Q: The target is a DUF1330 domain-containing protein from Alphaproteobacteria.

Target sequence: MVMRISGFAGVVCAGLLSAACASVGDTAPVAASPAAETAPAYMLVLGQIHDRDAFMAGYASKLAPLYEKYGGTYLAVTGGPSVEILEGDYSAASVVIGKWKNMEAARAFWNSPEYAPLKAARIDNQWGDFDVILVQGLPEPD

Starting nanobody, numbered sequentially: QVQLVETGGGLVQPGGSLRLSCTASGFTISNFPNTWYRQAPGKQRELVAVINPGGGATNYTDSVRGRFTISRDNTKNMVYLQMNSLKPEDTAVYYCNVPFSDSWGQGTQVTVSS

A model of the two together, with the target as the first chain:
């Protein structure tokens, strides 16, 4: 049995261990990106509300504490008559644009244990159908 | 039933003031952004002011900034629009709205005329 230093990796398989060497020796230090943490994120919600009273009571009315907790604010919240179609075949009535401190904050909201039951209720009860798009914004000017 | 009722409009001279009120029933207005819109004759409806939930951060369209103030009374489930230094171009029907509403209320007429 031949023991090899290539087992730096420890034993992922029996008797071979080279996890560390090449990756450690050849990599530059990786620092967290401050620009990614400071760029805002935008959450675009496009779609249709099917049961407005239930959507309002069971879902939308419960979002404000979560927005406050996770750092979200509304930039646009419109429906029906307030949406102007300038080109194309968009016909869904609801447009929401939320601004978040950064991508991490938006993901924390989306994946939060507080949001999960609200999301499930909206989907399982078919209160509305939406495309939800998360986009990293440009850094804001000083 | 989700309902919003606008009141407080009237006839006023240029430079005057009015306070509009929006009474909500069937939901708690502090859980949503609350908005005022206006529609002048022959024009599309335009956003005037917004107050966000929570801390109540506000924003305004440029033509009214510094003259109009949106506010909220959570104990009365009401939103207000204080309109100062009124101009003829502020003449419109004013509507309050909640997000996701599919219809407008009756609104309240504001007329600024000498």
């Amino acid at each position: 049995m031949v023991m090899r230093i290539s087992g730096f990796a420890g034993v992922v398989c029996a008797g071979l261990l080279s996890a560390a060497c090449a990756s450690v020796g050849d990599t530059a230090p990786v620092a967290a990106s401050p620009a990614a943490e400071t760029a805002p994120a935008y959450m675009l919600v496009l779609g249709q509300i099917h049961d407005r009273d239930a959507f309002m009571a069971g879902y939308a009315s419960k979002l404000a504490p979560l927005y406050e907790k996770y750092g979200g604010t509304y930039l646009a919240v419109t429906g029906g008559p307030s949406v102007e179609i300038l080109e194309g075949d968009y016909s869904a009535a609801s447009v929401v644009i939320g601004k978040w401190k950064n991508m991490e904050a938006a993901r924390a909201f989306w994946n939060s244990p507080e949001y999960a039951p609200l999301k499930a209720a909206r989907i399982d009860n078919q209160w509305g159908d939406f495309d939800v798009i998360l986009v990293q914004g440009l850094p804001e000017p000083d | 039933q989700v309902q919003l009722v606008e009141t407080g409009g009237g006839l006023v001279q240029p430079g005057g003031s009015l306070r509009l009120s929006c009474t909500a029933s069937g939901f708690t207005i502090s859980n949503f952004p609350n908005t005022w819109y206006r529609q002048a004759p022959g024009k599309q409806r335009e956003l005037v002011a917004v107050i966000n939930p929570g801390g109540g951060a506000t924003n305004y369209t440029d033509s009214v900034r510094g003259r109009f103030t949106i506010s909220r009374d959570n104990t009365k489930n009401m939103v207000y629009l204080q309109m100062n230094s009124l101009k003829p171009e502020d003449t419109a029907v004013y509507y309050c709205n909640v997000p996701f509403s599919d219809s407008w209320g009756q609104g309240t007429q504001v007329t600024v005329s000498s």

A: All structures and binding outcomes here are computed predictions, not measurements.

Q: The first trial makes replacements P33->F and N52->R in the nanobody, where P33 rests on target Y74 and N52 grazes it. Is this worth synthesizing for tighter binding?

A: Likely yes: predicted binding improves, making this the template, the best design so far. F33 stays on Y74, R52 brushes target T73 and Y74, and binder V2 gains target D53 and M56. Aromatic packing may help, but neither replacement is tested alone.

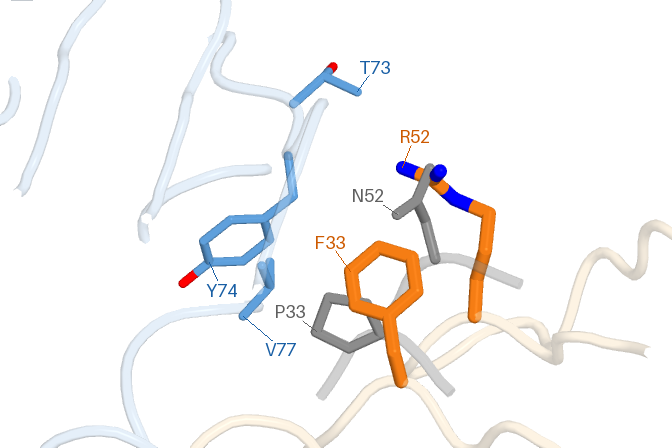
P33->F and N52->R beside target T73, Y74 and V77, with old side chains gray, new ones orange and target residues blue. Here and below, any dashes link polar atoms that lie close in one sampled model; only those that persist from model to model count as bonds in the text.

Q: In CDR1, N31 lies against target S61. Is N31->D an improvement or a regression?

A: A predicted improvement, and the new template. D31 keeps S61, while binder V98 gains target M56. A carboxylate may suit the serine's hydroxyl, though no new hydrogen bond appears.

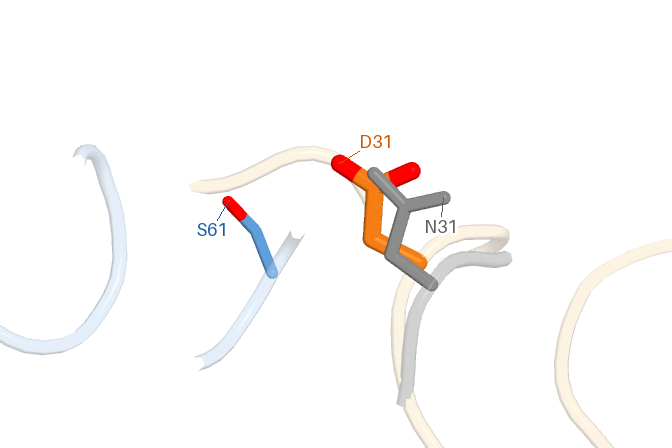
N31->D beside target S61.

Q: In CDR3, D102 forms a salt bridge with target R52. How does D102->Q change predicted affinity?

A: It holds about steady, and the template stays. Q102 only skims target R52, P81 and A93, so the salt bridge seems dispensable.

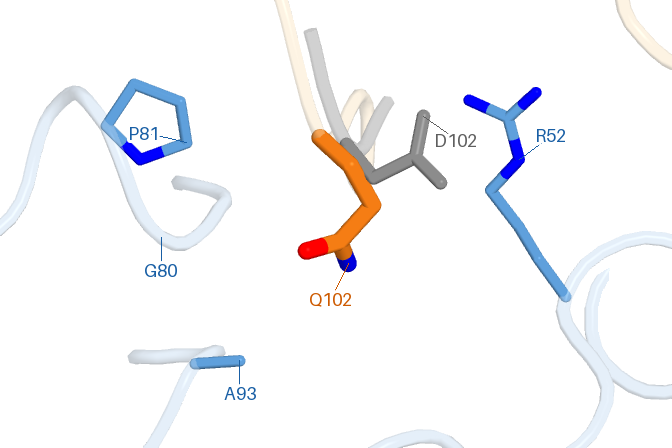
D102->Q near target R52, P81 and A93.

Q: Neighboring S103 grazes target P81. Should S103->P be avoided?

A: Yes, predicted binding drops. P103 has no lasting contact, and although binder D102 gains contacts, V98 loses target M56. Proline's rigid backbone may distort the loop.

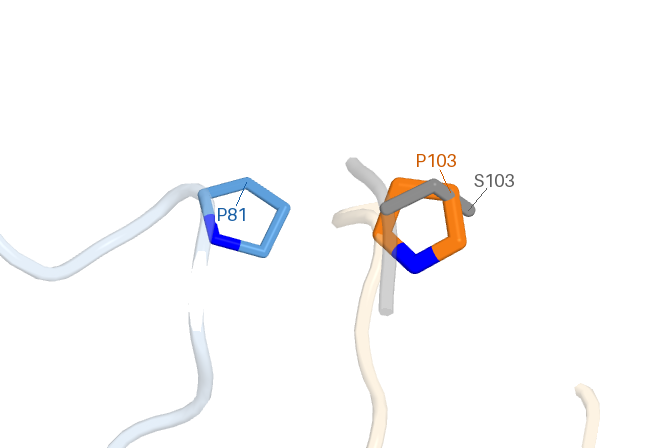
S103->P near target P81.

Q: D31 meets target S61, and D102 pairs with target R52. Could D31->L with D102->R boost binding?

A: No, predicted binding falls sharply. L31 keeps S61, but R102 merely brushes R52 and P81. Two facing arginines may repel, though the leucine could also be costly.

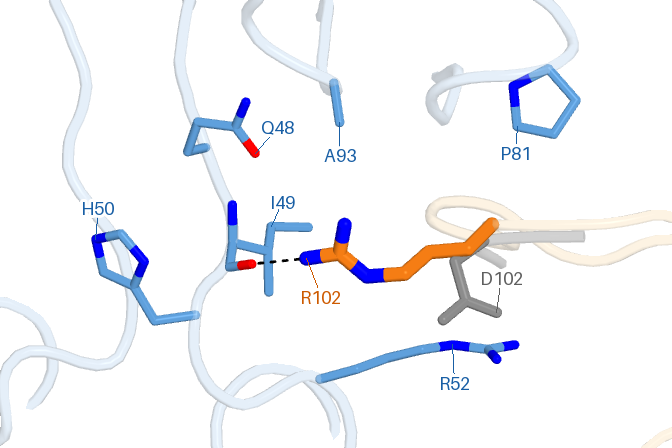
D102->R near target R52 and P81.

Q: Next come D31->E, beside target S61, and F100->R, whose CDR3 phenylalanine nestles among target I49, F55, M56, A60, V77 and V96. Is this worth making?

A: No, it is predicted to bind far worse. E31 keeps S61, while R100 loses I49, M56 and A60 and reaches T78 and S94. Charge in a hydrophobic pocket is the likely problem, although E31 may contribute.

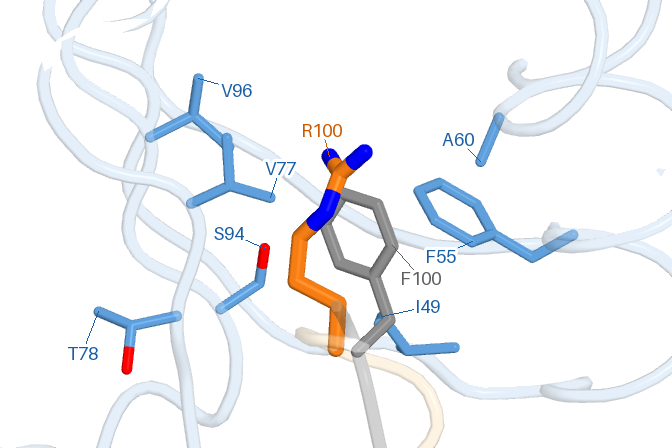
F100->R among target I49, F55, V77 and V96.

Q: At that same pocket, is F100->L alone better or worse than the template?

A: Worse, by prediction. L100 keeps target I49, M56 and V77, adds T78 and a backbone hydrogen bond to R52, but loses F55, A60 and V96. Binder V2 and F27 also leave M56. Leucine is probably too small to fill the pocket.

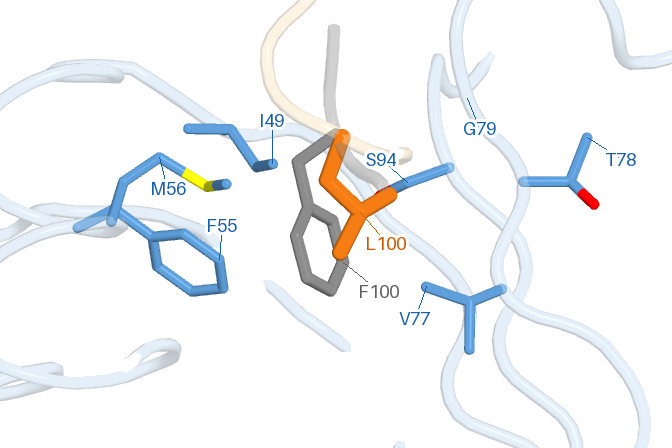
F100->L among target I49, F55, M56 and V77.

Q: In CDR1, F32 covers target M56, A60 and S61. What does F32->L do to predicted affinity?

A: It falls steeply. L32 holds A60 and S61 but loses M56, as do binder F27 and V98. The ring seems to organize a hydrophobic cluster around that methionine.

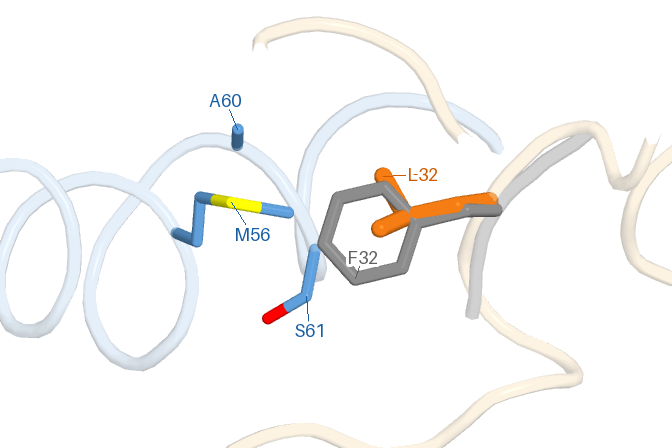
F32->L beside target M56, A60 and S61.

Q: P99 touches target V77, and D102 pairs with target R52. Should P99->W with D102->Y be avoided?

A: Yes, modelled binding weakens. W99 adds target Y74, and Y102 spreads over I49, V77, T78, G79 and S94, giving up the salt bridge. Binder F100 loses I49 and V98 loses M56, so the added bulk may displace better packing.

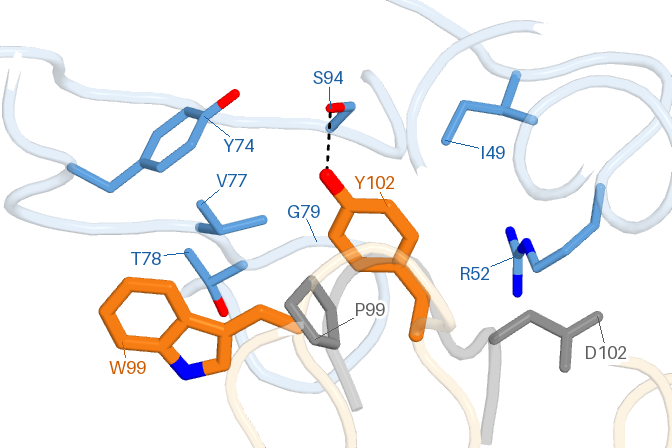
P99->W and D102->Y near target I49, Y74, V77 and S94.

Q: Could S103->G, at the light contact with target P81, strengthen binding?

A: No, predicted binding stays level, and the template stands. G103 still grazes P81, though binder W104 loses it. The serine side chain apparently adds little.

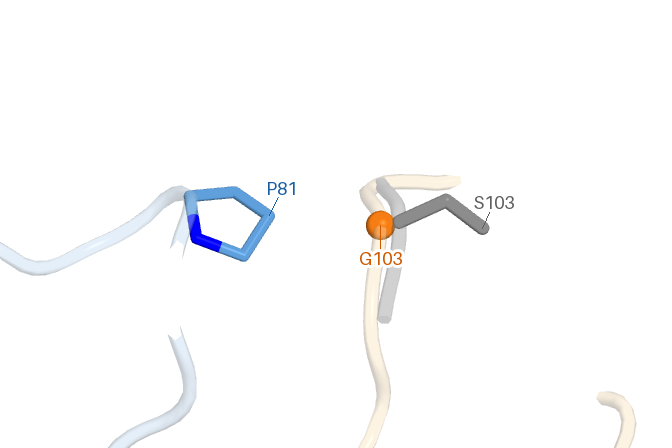
S103->G near target P81.

Q: I29 has no stable target contact, and P99 sits on target V77. Is I29->V with P99->S worth synthesizing?

A: Likely yes: predicted binding rises, and this becomes the template. V29 stays off the target and S99 keeps V77, so the contacts don't explain the gain. Serine might relax CDR3, but either replacement could be responsible.

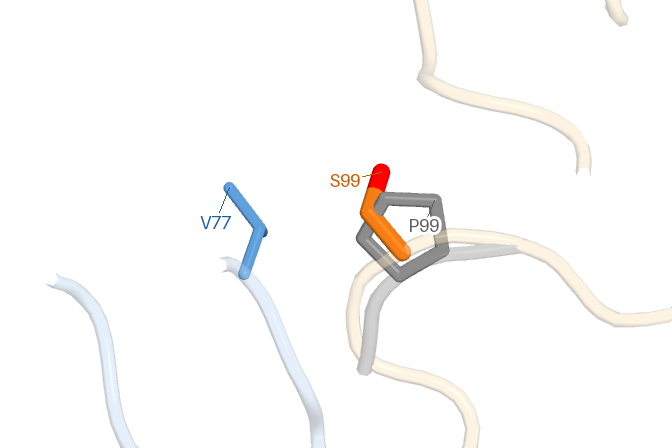
P99->S beside target V77.

Q: Returning to F32, over target M56, A60 and S61, is F32->N an improvement or a regression?

A: A large predicted regression. N32 retains only S61, binder D31 loses that serine, and F100 loses a backbone hydrogen bond to target R52. A small amide probably cannot cover this nonpolar patch.

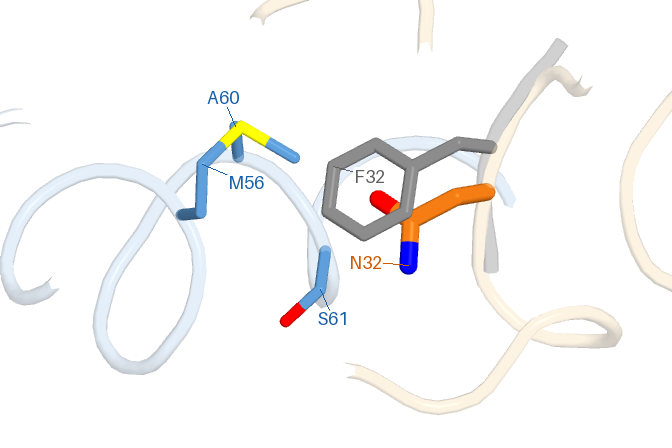
F32->N near target M56, A60 and S61.

Q: D31 contacts target S61, and P53 in CDR2 contacts target A64. How does predicted affinity respond to D31->L with P53->M?

A: It falls. L31 keeps S61 and M53 adds target Y74, but binder F100 loses target V96. Losing either the aspartate's polarity or the proline's rigidity could be the cause.

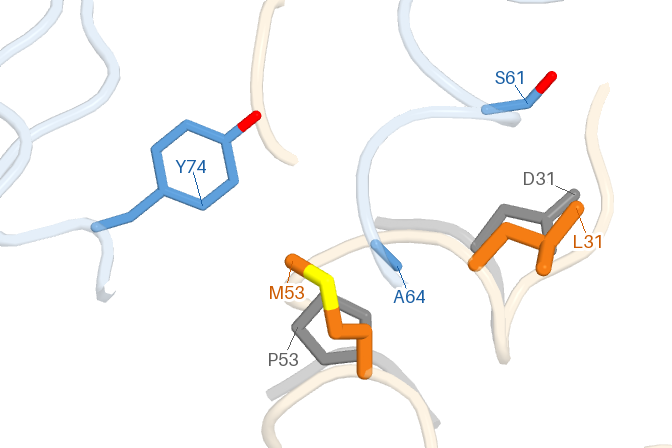
D31->L and P53->M near target S61, A64 and Y74.

Q: With P53 on target A64 and D102 paired with target R52, should P53->I plus D102->S be avoided?

A: Yes, computed binding declines. I53 keeps A64, and S102 trades the salt bridge for a hydrogen bond. Since glutamine was tolerated at 102, suspicion leans toward losing the proline, without proof.

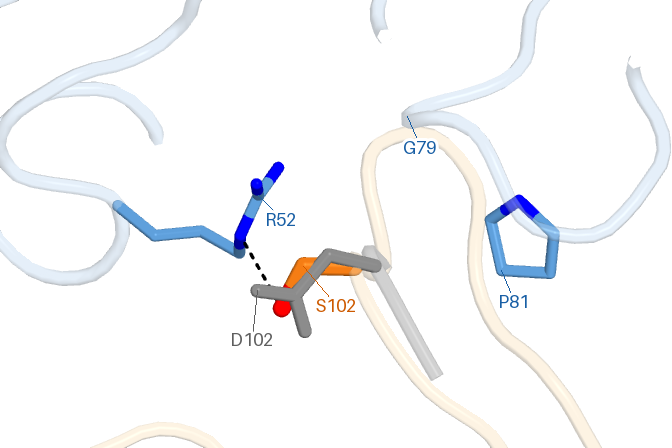
D102->S near target R52, G79 and P81.

Q: D31 meets target S61, while F33 now spans target Y74 and V77. Could D31->K with F33->I tighten binding?

A: No, it is predicted to weaken greatly. K31 keeps S61, but I33 loses V77, even as binder R52 gains a hydrogen bond to Y74's backbone. The reversed charge, the missing ring or both may be responsible.

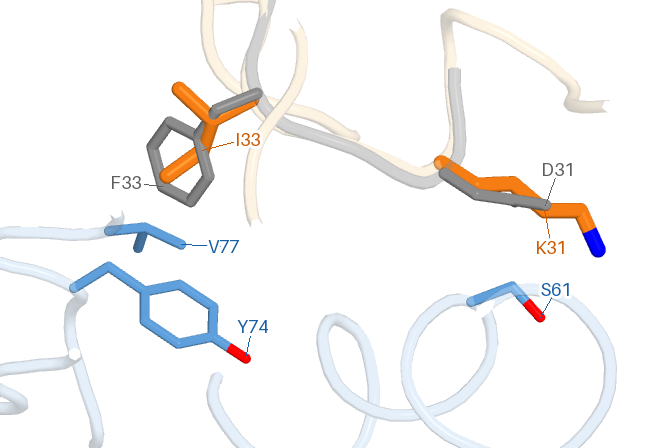
D31->K and F33->I near target S61, Y74 and V77.

Q: V98 touches target M56, and S99 touches target V77. Is V98->I with S99->F worth making?

A: No, predicted binding is much poorer. I98 keeps M56 and F99 adds target L63 and Y74, but binder F27 loses M56, and F100 loses V77 and its hydrogen bond to target R52. The larger side chains probably crowd F100.

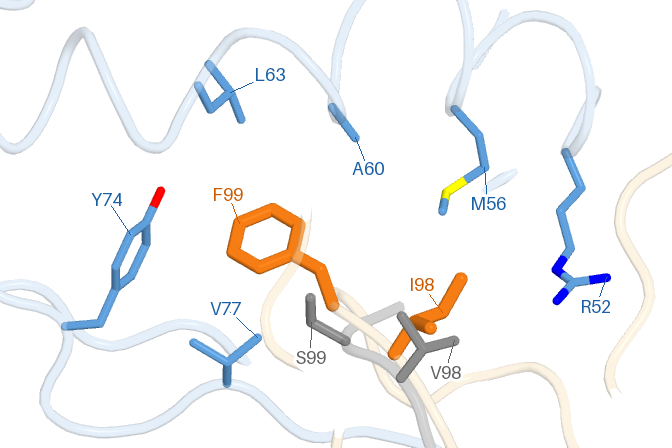
V98->I and S99->F near target M56, L63, Y74 and V77.

Q: Does F32->T, where the ring covers target M56, A60 and S61, improve on the template?

A: No, it is a major predicted regression. T32 keeps only S61, and binder D31 loses that contact. Binder Y37 gains target T78 and S82, suggesting that the nanobody shifts without the ring.

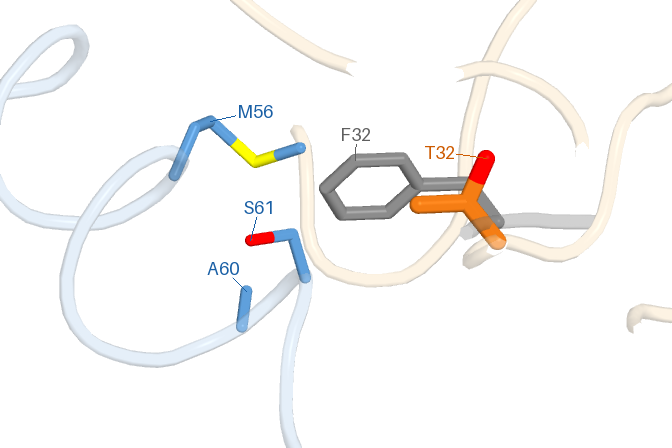
F32->T near target M56, A60 and S61.

Q: Which design is best overall?

A: The template carrying I29->V, N31->D, P33->F, N52->R and P99->S. It is predicted to bind far better than the start, with moderate confidence in the modelled interface.

Final sequence: QVQLVETGGGLVQPGGSLRLSCTASGFTVSDFFNTWYRQAPGKQRELVAVIRPGGGATNYTDSVRGRFTISRDNTKNMVYLQMNSLKPEDTAVYYCNVSFSDSWGQGTQVTVSS

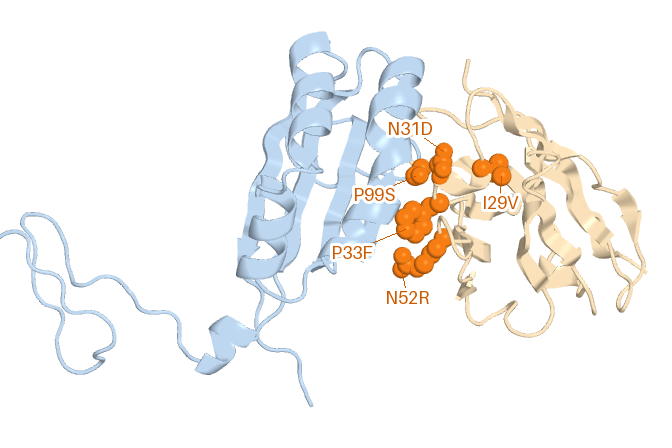
The final complex, with the target pale blue, the binder pale orange and changed side chains as orange spheres.

Q: What does this target want from a binder?

A: The predictions favor two aromatic anchors: F100 in the pocket of target I49, F55, M56, A60, V77 and V96, and F32 over target M56, A60 and S61. Binder V2, F27 and V98 complete the cluster around M56.

Around these, they favor aspartate at 31, against target S61. With less certainty, since these changed only in pairs, they favor F33 on target Y74 and V77 alongside binder R52, proline at 53 and a small residue at 99. Position 102 tolerates glutamine, and 103 tolerates glycine.

They disfavor smaller or polar replacements for either anchor, proline at 103 and, judging from paired replacements, bulk at 99 or positive charge at 31, 100 or 102. Extra contacts tend not to help predicted binding when they disturb the anchors.